# Shaping a minibinder for an 8-oxo-dGTP diphosphatase

The target is an 8-oxo-dGTP diphosphatase from Actinomycetaceae.

Target sequence: MKKLVVAAAFMRGEGAEAQVFAAARAYPQELRGLYELPGGKVEPGERPSDALVREIREELGCDIELGQPVLSKDEDGAWPVLGGRRMLVWLAHPIGSPQVGNGHLEARWVAASDLHKITWIEPDVPIVEAAFKLYVRGLDSFGACEGPAIY

Starting minibinder: QDDLEEDFFQLVSLSQRNGSPDVERFEELKKRLESAGQAEELIERLRRGREFFSEKTFREALAFLESARQ

Backbone model:
């Protein structure tokens, strides 16, 4: 049975100014200080989208609006990540301001040109690249300030 | 094109959250899909995105795209 994890690629900005939200892990020690897309594990009986909403509320104190899936080319649309896990990733938009909690040391908005200036958890790199490609291609689809409060 | 895919997945996600589809927005989307001829491409992406949605939502989204392909 696959163990699913979920993550949000928060994107903002336009064109060359597009940025992704990257959060530096606080634990475990071997991952401390490495950046990732925020998210977490799907619990038994939990829908993946519900898991993401819950994890972001827990970790960043904000609600989210979910956009398009960031699909891998695998049959399940998920990305291989650490620990033999499969990660489902959404483009997303935070509702309010994210506030980093105890699971992360810090967070940053990072432009595509600056991705190499931070150290990523390696499996996240191709996912972030895919998120940028998808976001830039569909840039007009993210209406600023439009979208409901979360459910 | 890209607007169609974004709008489609947003509507599908809202349908799952609300427990029912926004019929008017789906009918508008259907007209756009029939005009643009992109339903087959979206079917492929929806199938790869199966894990993102409940079984009920996935089946309904697929049926919608199949109807727009005609």
């Amino acid at each position: 049975m696959k163990k699913l994890v979920v993550a949000a690629a928060f994107m903002r900005g336009e064109g060359a100014e597009a940025q992704v939200f990257a959060a530096a892990r606080a634990y475990p020690q071997e991952l401390r200080g490495l950046y990732e897309l925020p998210g977490g594990k799907v619990e038994p009986g939990e829908r993946p989208s519900d898991a993401l909403v819950r994890e972001i509320r827990e970790e960043l104190g904000c609600d989210i609006e979910l956009g398009q899936p960031v699909l891998s080319k695998d049959e399940d649309g998920a990305w291989p990540v650490l620990g033999g896990r499969r990660m489902l990733v959404w483009l997303a938009h935070p509702i309010g301001s994210p506030q980093v909690g105890n699971g992360h040391l810090e967070a940053r908005w990072v432009a595509a040109s600056d991705l190499h200036k931070i150290t990523w958890i390696e499996p996240d790199v191709p996912i972030v690249e895919a998120a940028f490609k998808l976001y830039v291609r569909g840039l007009d689809s993210f209406g600023a300030c439009e979208g409901p409060a979360i459910y | 094109q890209d607007d169609l895919e974004e709008d489609f997945f947003q509507l599908v996600s809202l349908s799952q959250r609300n427990g029912s589809p926004d019929v008017e927005r789906f009918e508008e989307l259907k007209k756009r899909l029939e005009s643009a001829g992109q339903a087959e491409e979206l079917i492929e992406r929806l199938r790869r995105g199966r894990e993102f949605f409940s079984e009920k939502t996935f089946r309904e989204a697929l049926a919608f795209l199949e109807s727009a392909r005609q």

Nothing here has been measured in a lab: the structures and the effects on binding are all computed predictions.

## The first helix and position 52

The first variant, D2E, leaves predicted binding about the same. Position 2 lies in the binder's first helix, and although the binder shifts on the target, neither aspartate nor the longer glutamate makes a lasting contact. The parent sequence, meaning the best design so far and the basis for each new variant, remains the starting one.

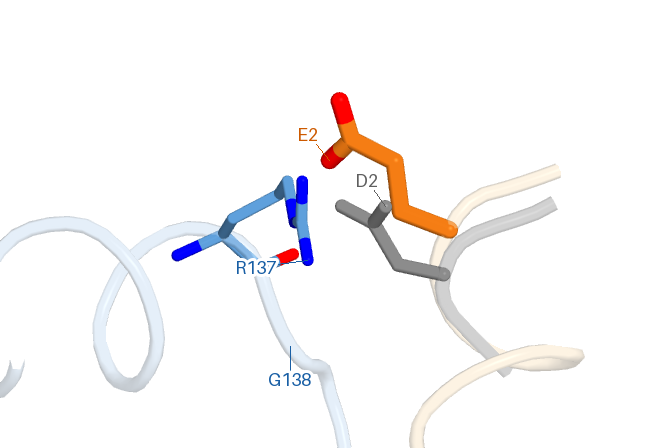
D2E, with the old side chain in gray, the new one in orange and target residues R137 and G138 in blue. These views use one predicted model apiece and draw its polar contacts as dashes; a bond that most other predictions lack is treated as absent in the text.

L14W also makes no appreciable difference to predicted binding. This first-helix leucine has no consistent partner on the target, and the much larger tryptophan finds none either, so leucine stays.

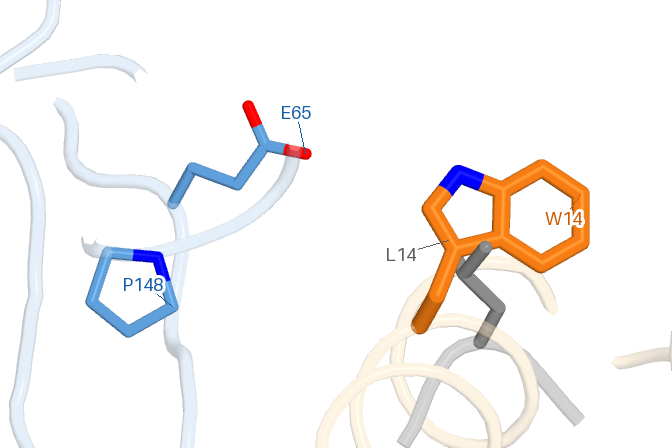
L14W, shown with target residues E65 and P148.

With R17F/F52L, predicted binding is far weaker. In the parent sequence, first-helix R17 has no regular contact, while third-helix F52 nestles against target P69, L71, L88, V89 and W90, a nonpolar patch well suited to an aromatic ring. The variant cannot be placed reliably on the target and is dropped. Either substitution could be responsible.

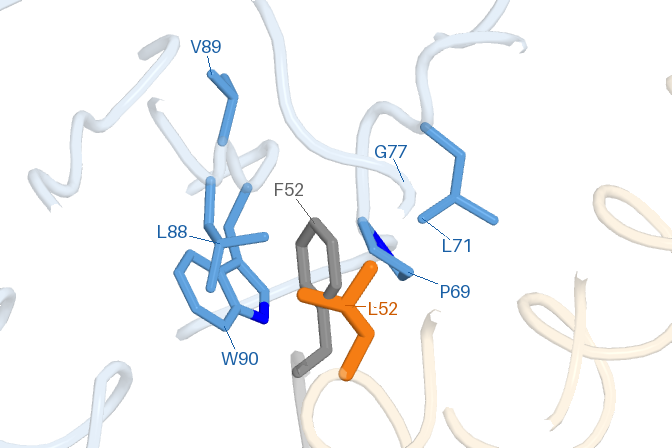
F52L among target residues P69, L71, L88, V89 and W90.

F52V alone is expected to hurt badly, and again no dependable complex emerges. Valine is nonpolar but short and branched near the backbone, so it probably cannot span the patch as the ring does. F52 is retained.

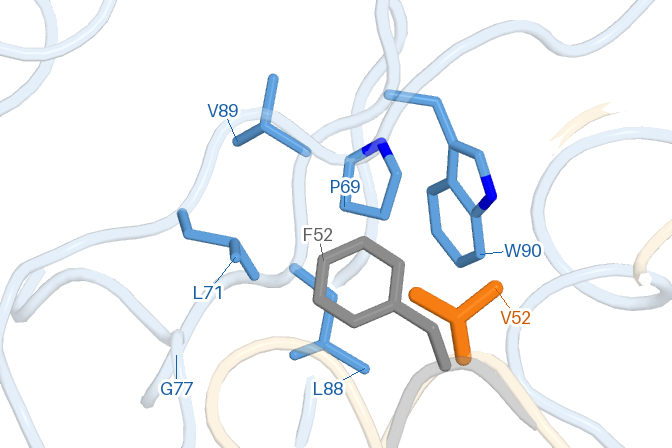
F52V overlaid on the parent's pose, with target residues P69, L71, L88, V89 and W90.

D2T has little effect on predicted binding. Unlike the aspartate, the threonine touches target R137, and the binder shifts so that its E5 meets target Q68 and its Q16 meets target R47. Binder R17 also comes close to target R57, and repulsion between these positive charges may offset the gains. The substitution is not kept.

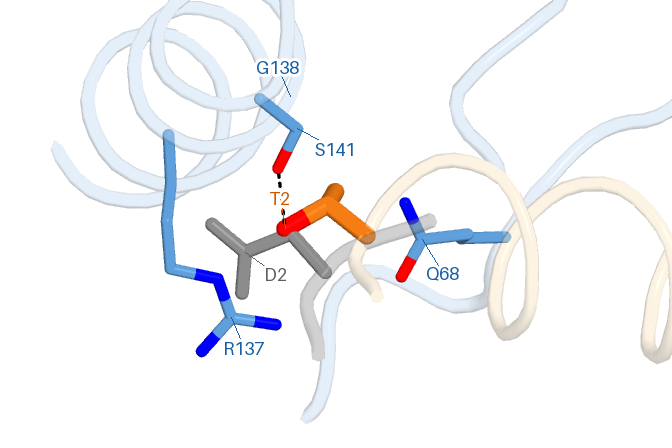
D2T with target residues Q68, R137, G138 and S141.

Predicted binding is much weaker for E6S/F52I. It shortens a first-helix glutamate that rests against target Q68 and replaces the ring at 52 with another branched side chain. The binder's placement becomes uncertain, and the pair is discarded. The result resembles F52V, though E6S may contribute.

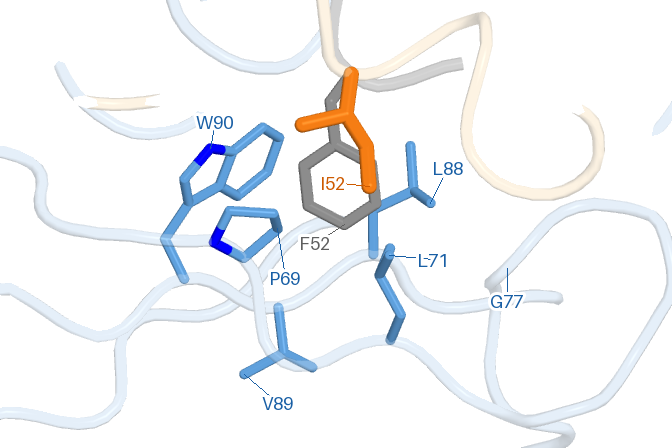
F52I with target residues P69, L71, L88, V89 and W90.

E51Y is expected to be roughly neutral. The third-helix glutamate only grazes target L4, P48 and L88, whereas tyrosine lies against target M1, D76 and L88. Fuller contact brings no evident advantage here, and E51 stays.

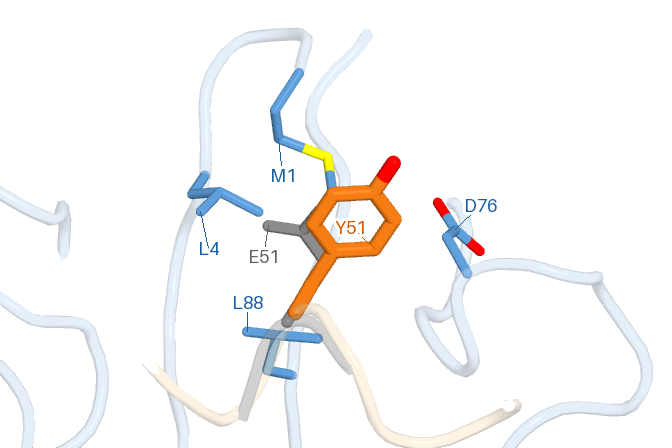
E51Y beside target residues M1, L4, D76 and L88.

For E6S/F52W, predicted binding is weaker. The parent's contacts, E6 with target Q68 and F52 with the nonpolar patch, give way to an arrangement too uncertain to interpret. Tryptophan keeps an aromatic surface but may be too bulky, although its effect cannot be separated from the serine's. Neither is carried forward.

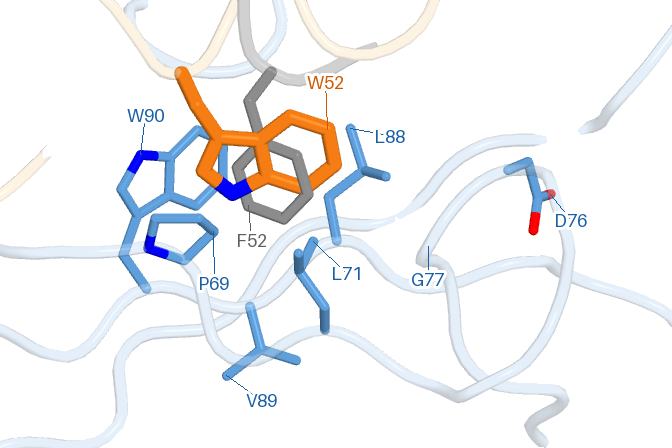
F52W with target residues P69, L71, D76, L88 and W90.

R17I is expected to hurt. The arginine has no persistent target contact in the parent sequence, yet with isoleucine the binder lacks a well-defined position. The contacts do not explain this result, and R17 remains.

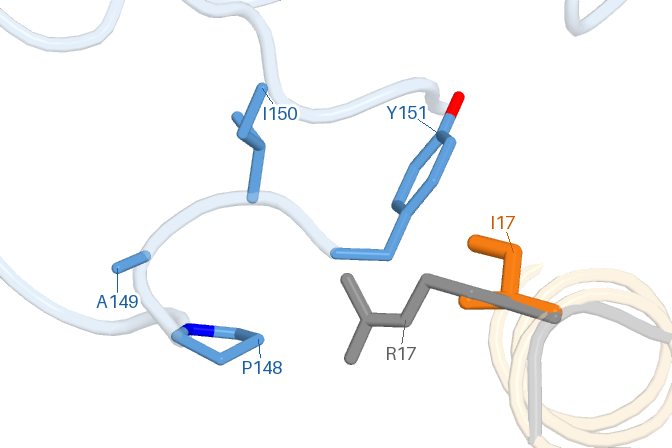
R17I superimposed on the parent's pose, with target residues P148, A149, I150 and Y151.

F52D weakens predicted binding and is set aside. Aspartate puts a charge where the ring meets the nonpolar patch, and no trustworthy placement results. Still, the setback is smaller than with valine, so greasiness alone cannot account for the results at 52. Phenylalanine's particular size and shape probably matter.

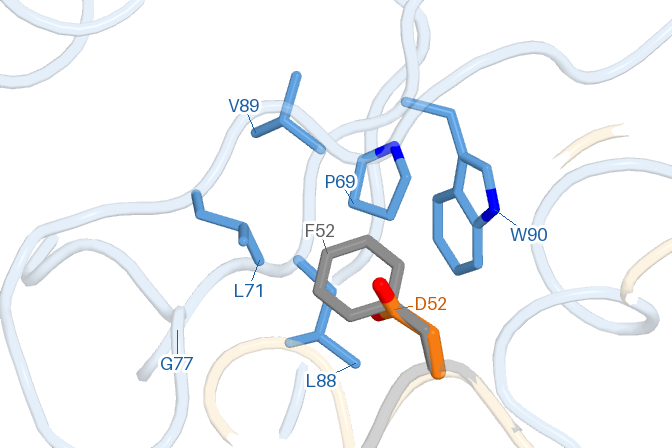
F52D laid onto the parent's pose, with target residues P69, L71, L88, V89 and W90.

## Around target Q68 and L71

With E6Q/E55P, predicted binding is stronger. Where the glutamate at 6 touches target Q68, the neutral glutamine lies against target L139. Position 55, in the binder's fourth helix, has no stable contact before or after, though proline might steady the start of that helix. Both substitutions remove a negative charge, and neither can be credited alone. This variant becomes the parent sequence.

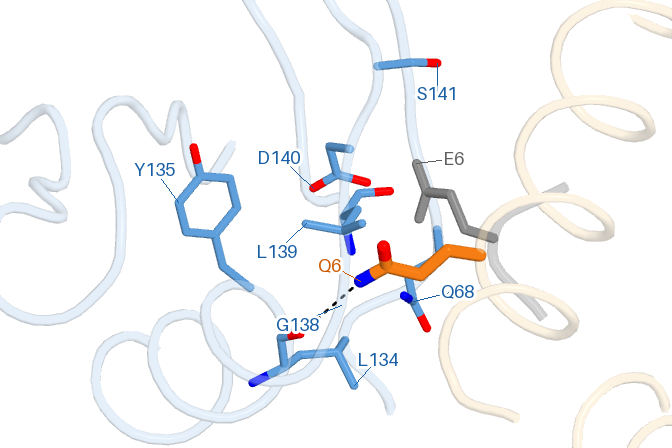
E6Q with target residues Q68, L134, G138 and L139.

R45V is expected to help. The third-helix arginine leans on target L71, which valine only brushes. Elsewhere, binder Q6 gains contact with target Q68 and a hydrogen bond to the backbone of target G138, while binder R48 gains one to the backbone of target S72. Removing a long, charged side chain may let these other residues settle more closely. V45 joins the parent sequence.

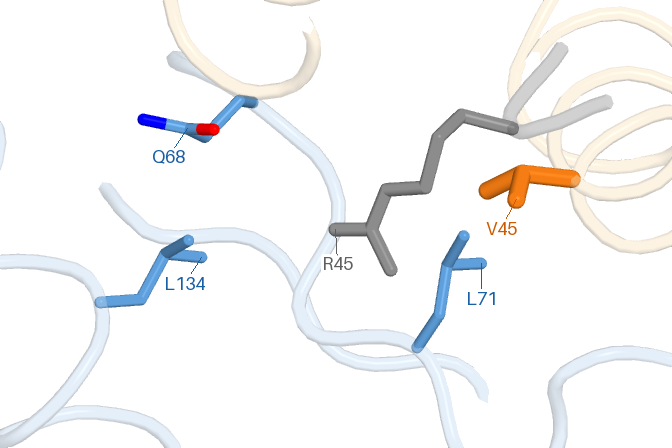
R45V with target residues Q68, L71 and L134.

F9L makes predicted binding far stronger. The first-helix phenylalanine sits against target P69 and L71, while leucine just skims L71. Binder Q10 now meets target Y151 and hydrogen-bonds to its backbone, and binder S13 reaches target Q68. In exchange, binder Q6 gives up its contacts with target Q68 and G138, including the hydrogen bond. The smaller side chain plausibly lets the helix sit better as a whole, and L9 is carried forward.

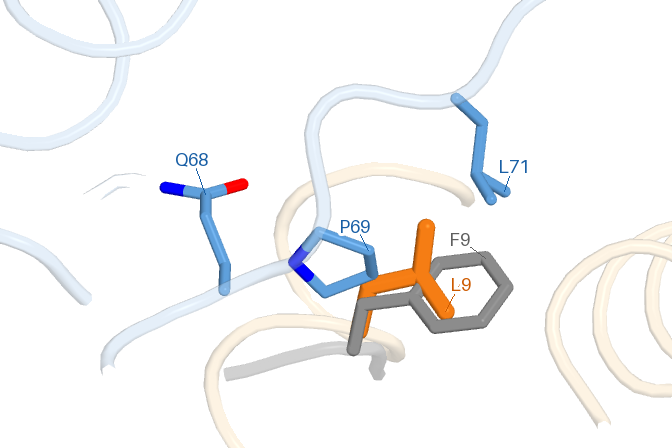
F9L beside target residues Q68, P69 and L71.

## Along the third and first helices

Predicted binding falls sharply with G49L. The third-helix glycine scarcely reaches target L71, whereas leucine presses against it and the binder moves. Binder Q10 gains a hydrogen bond to target Q68 and contact with L139 but leaves F142, and binder Q6 loses both its packing and its hydrogen bond with target L134. The added bulk seems to push the interface out of alignment, so glycine stays.

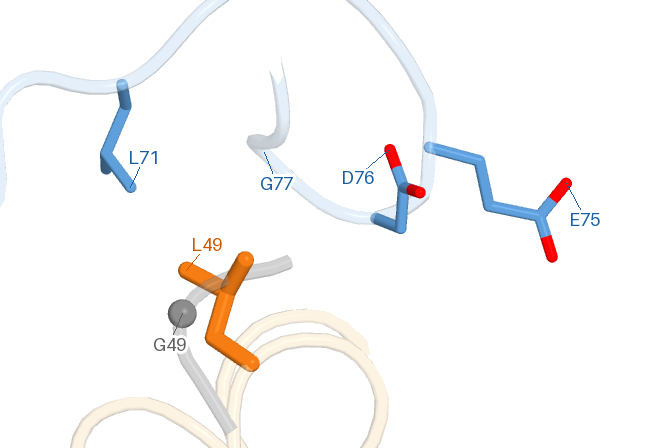
G49L with target residues L71, E75, D76 and G77.

E51P leaves predicted binding essentially unchanged. Proline touches target L88, as the glutamate does in the current parent sequence. The backbone hydrogen bond between binder R48 and target G77 disappears at no apparent net cost. The variant is not adopted.

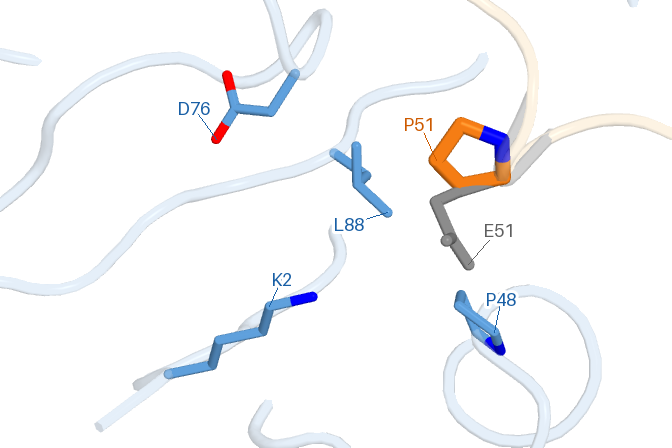
E51P with target residues K2, P48, D76 and L88.

S13T/V45R is expected to hurt a great deal. The first-helix serine contacts target Q68 and Y151, while threonine, with its extra methyl group, contacts G67 and Q68. The restored arginine again leans on target L71. Binder R48 loses its hydrogen bond to target S72, and a new salt bridge from binder R25 to target E146 does not rescue the variant. The lost bond mirrors R45V and casts suspicion on the arginine, but S13T may share the blame. Neither is kept.

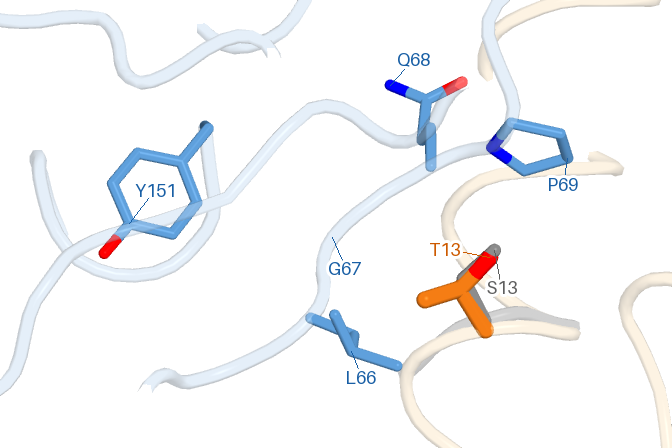
S13T with target residues G67, Q68, P69 and Y151.

## What the target wants from a binder

The best design carries E6Q/F9L/R45V/E55P. Its predicted binding is far stronger than the starting design's, and its interface is modelled with confidence.

Final sequence: QDDLEQDFLQLVSLSQRNGSPDVERFEELKKRLESAGQAEELIEVLRRGREFFSPKTFREALAFLESARQ

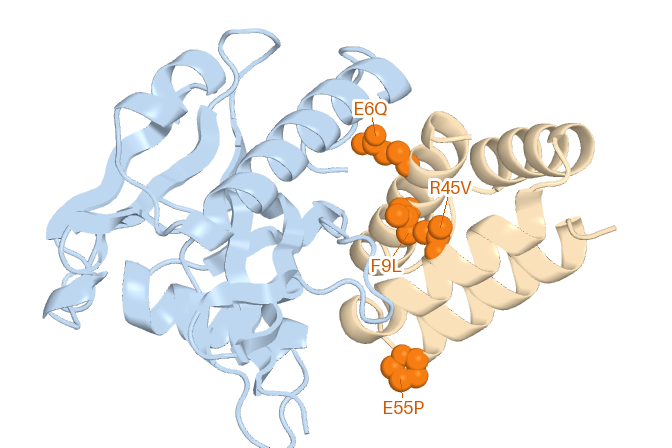
The final complex, with the target in pale blue, the binder in pale orange and the side chains that differ from the start as orange spheres.

The predictions favor a phenylalanine at binder position 52, covering target P69, L71, L88, V89 and W90. Binder E51 and F53 flank it, touching target L88 and P69 respectively. Binder R48 lies along target K73, D74 and E75 and hydrogen-bonds to the backbone at S72 and G77.

The first helix supplies much of the rest, mostly through polar side chains. Its glutamines Q6 and Q10 hydrogen-bond to the backbones of target L134 and Y151, and its small S13 fits against target Q68 and Y151. Two residues that start without firm contacts also take part: binder L14 covers target F142, P148 and Y151, and binder R17 forms a salt bridge with target E65. From the second helix, R25 also touches target F142.

Around target L71, the predictions favor a light touch, with leucine at binder position 9, valine at 45 and glycine at 49. At each, the larger residue tried makes more local contact but gives weaker predicted binding. They argue against crowding this spot, replacing F52 or trading R17 for a nonpolar side chain, and they show little preference among the residues tried at positions 2, 14 and 51.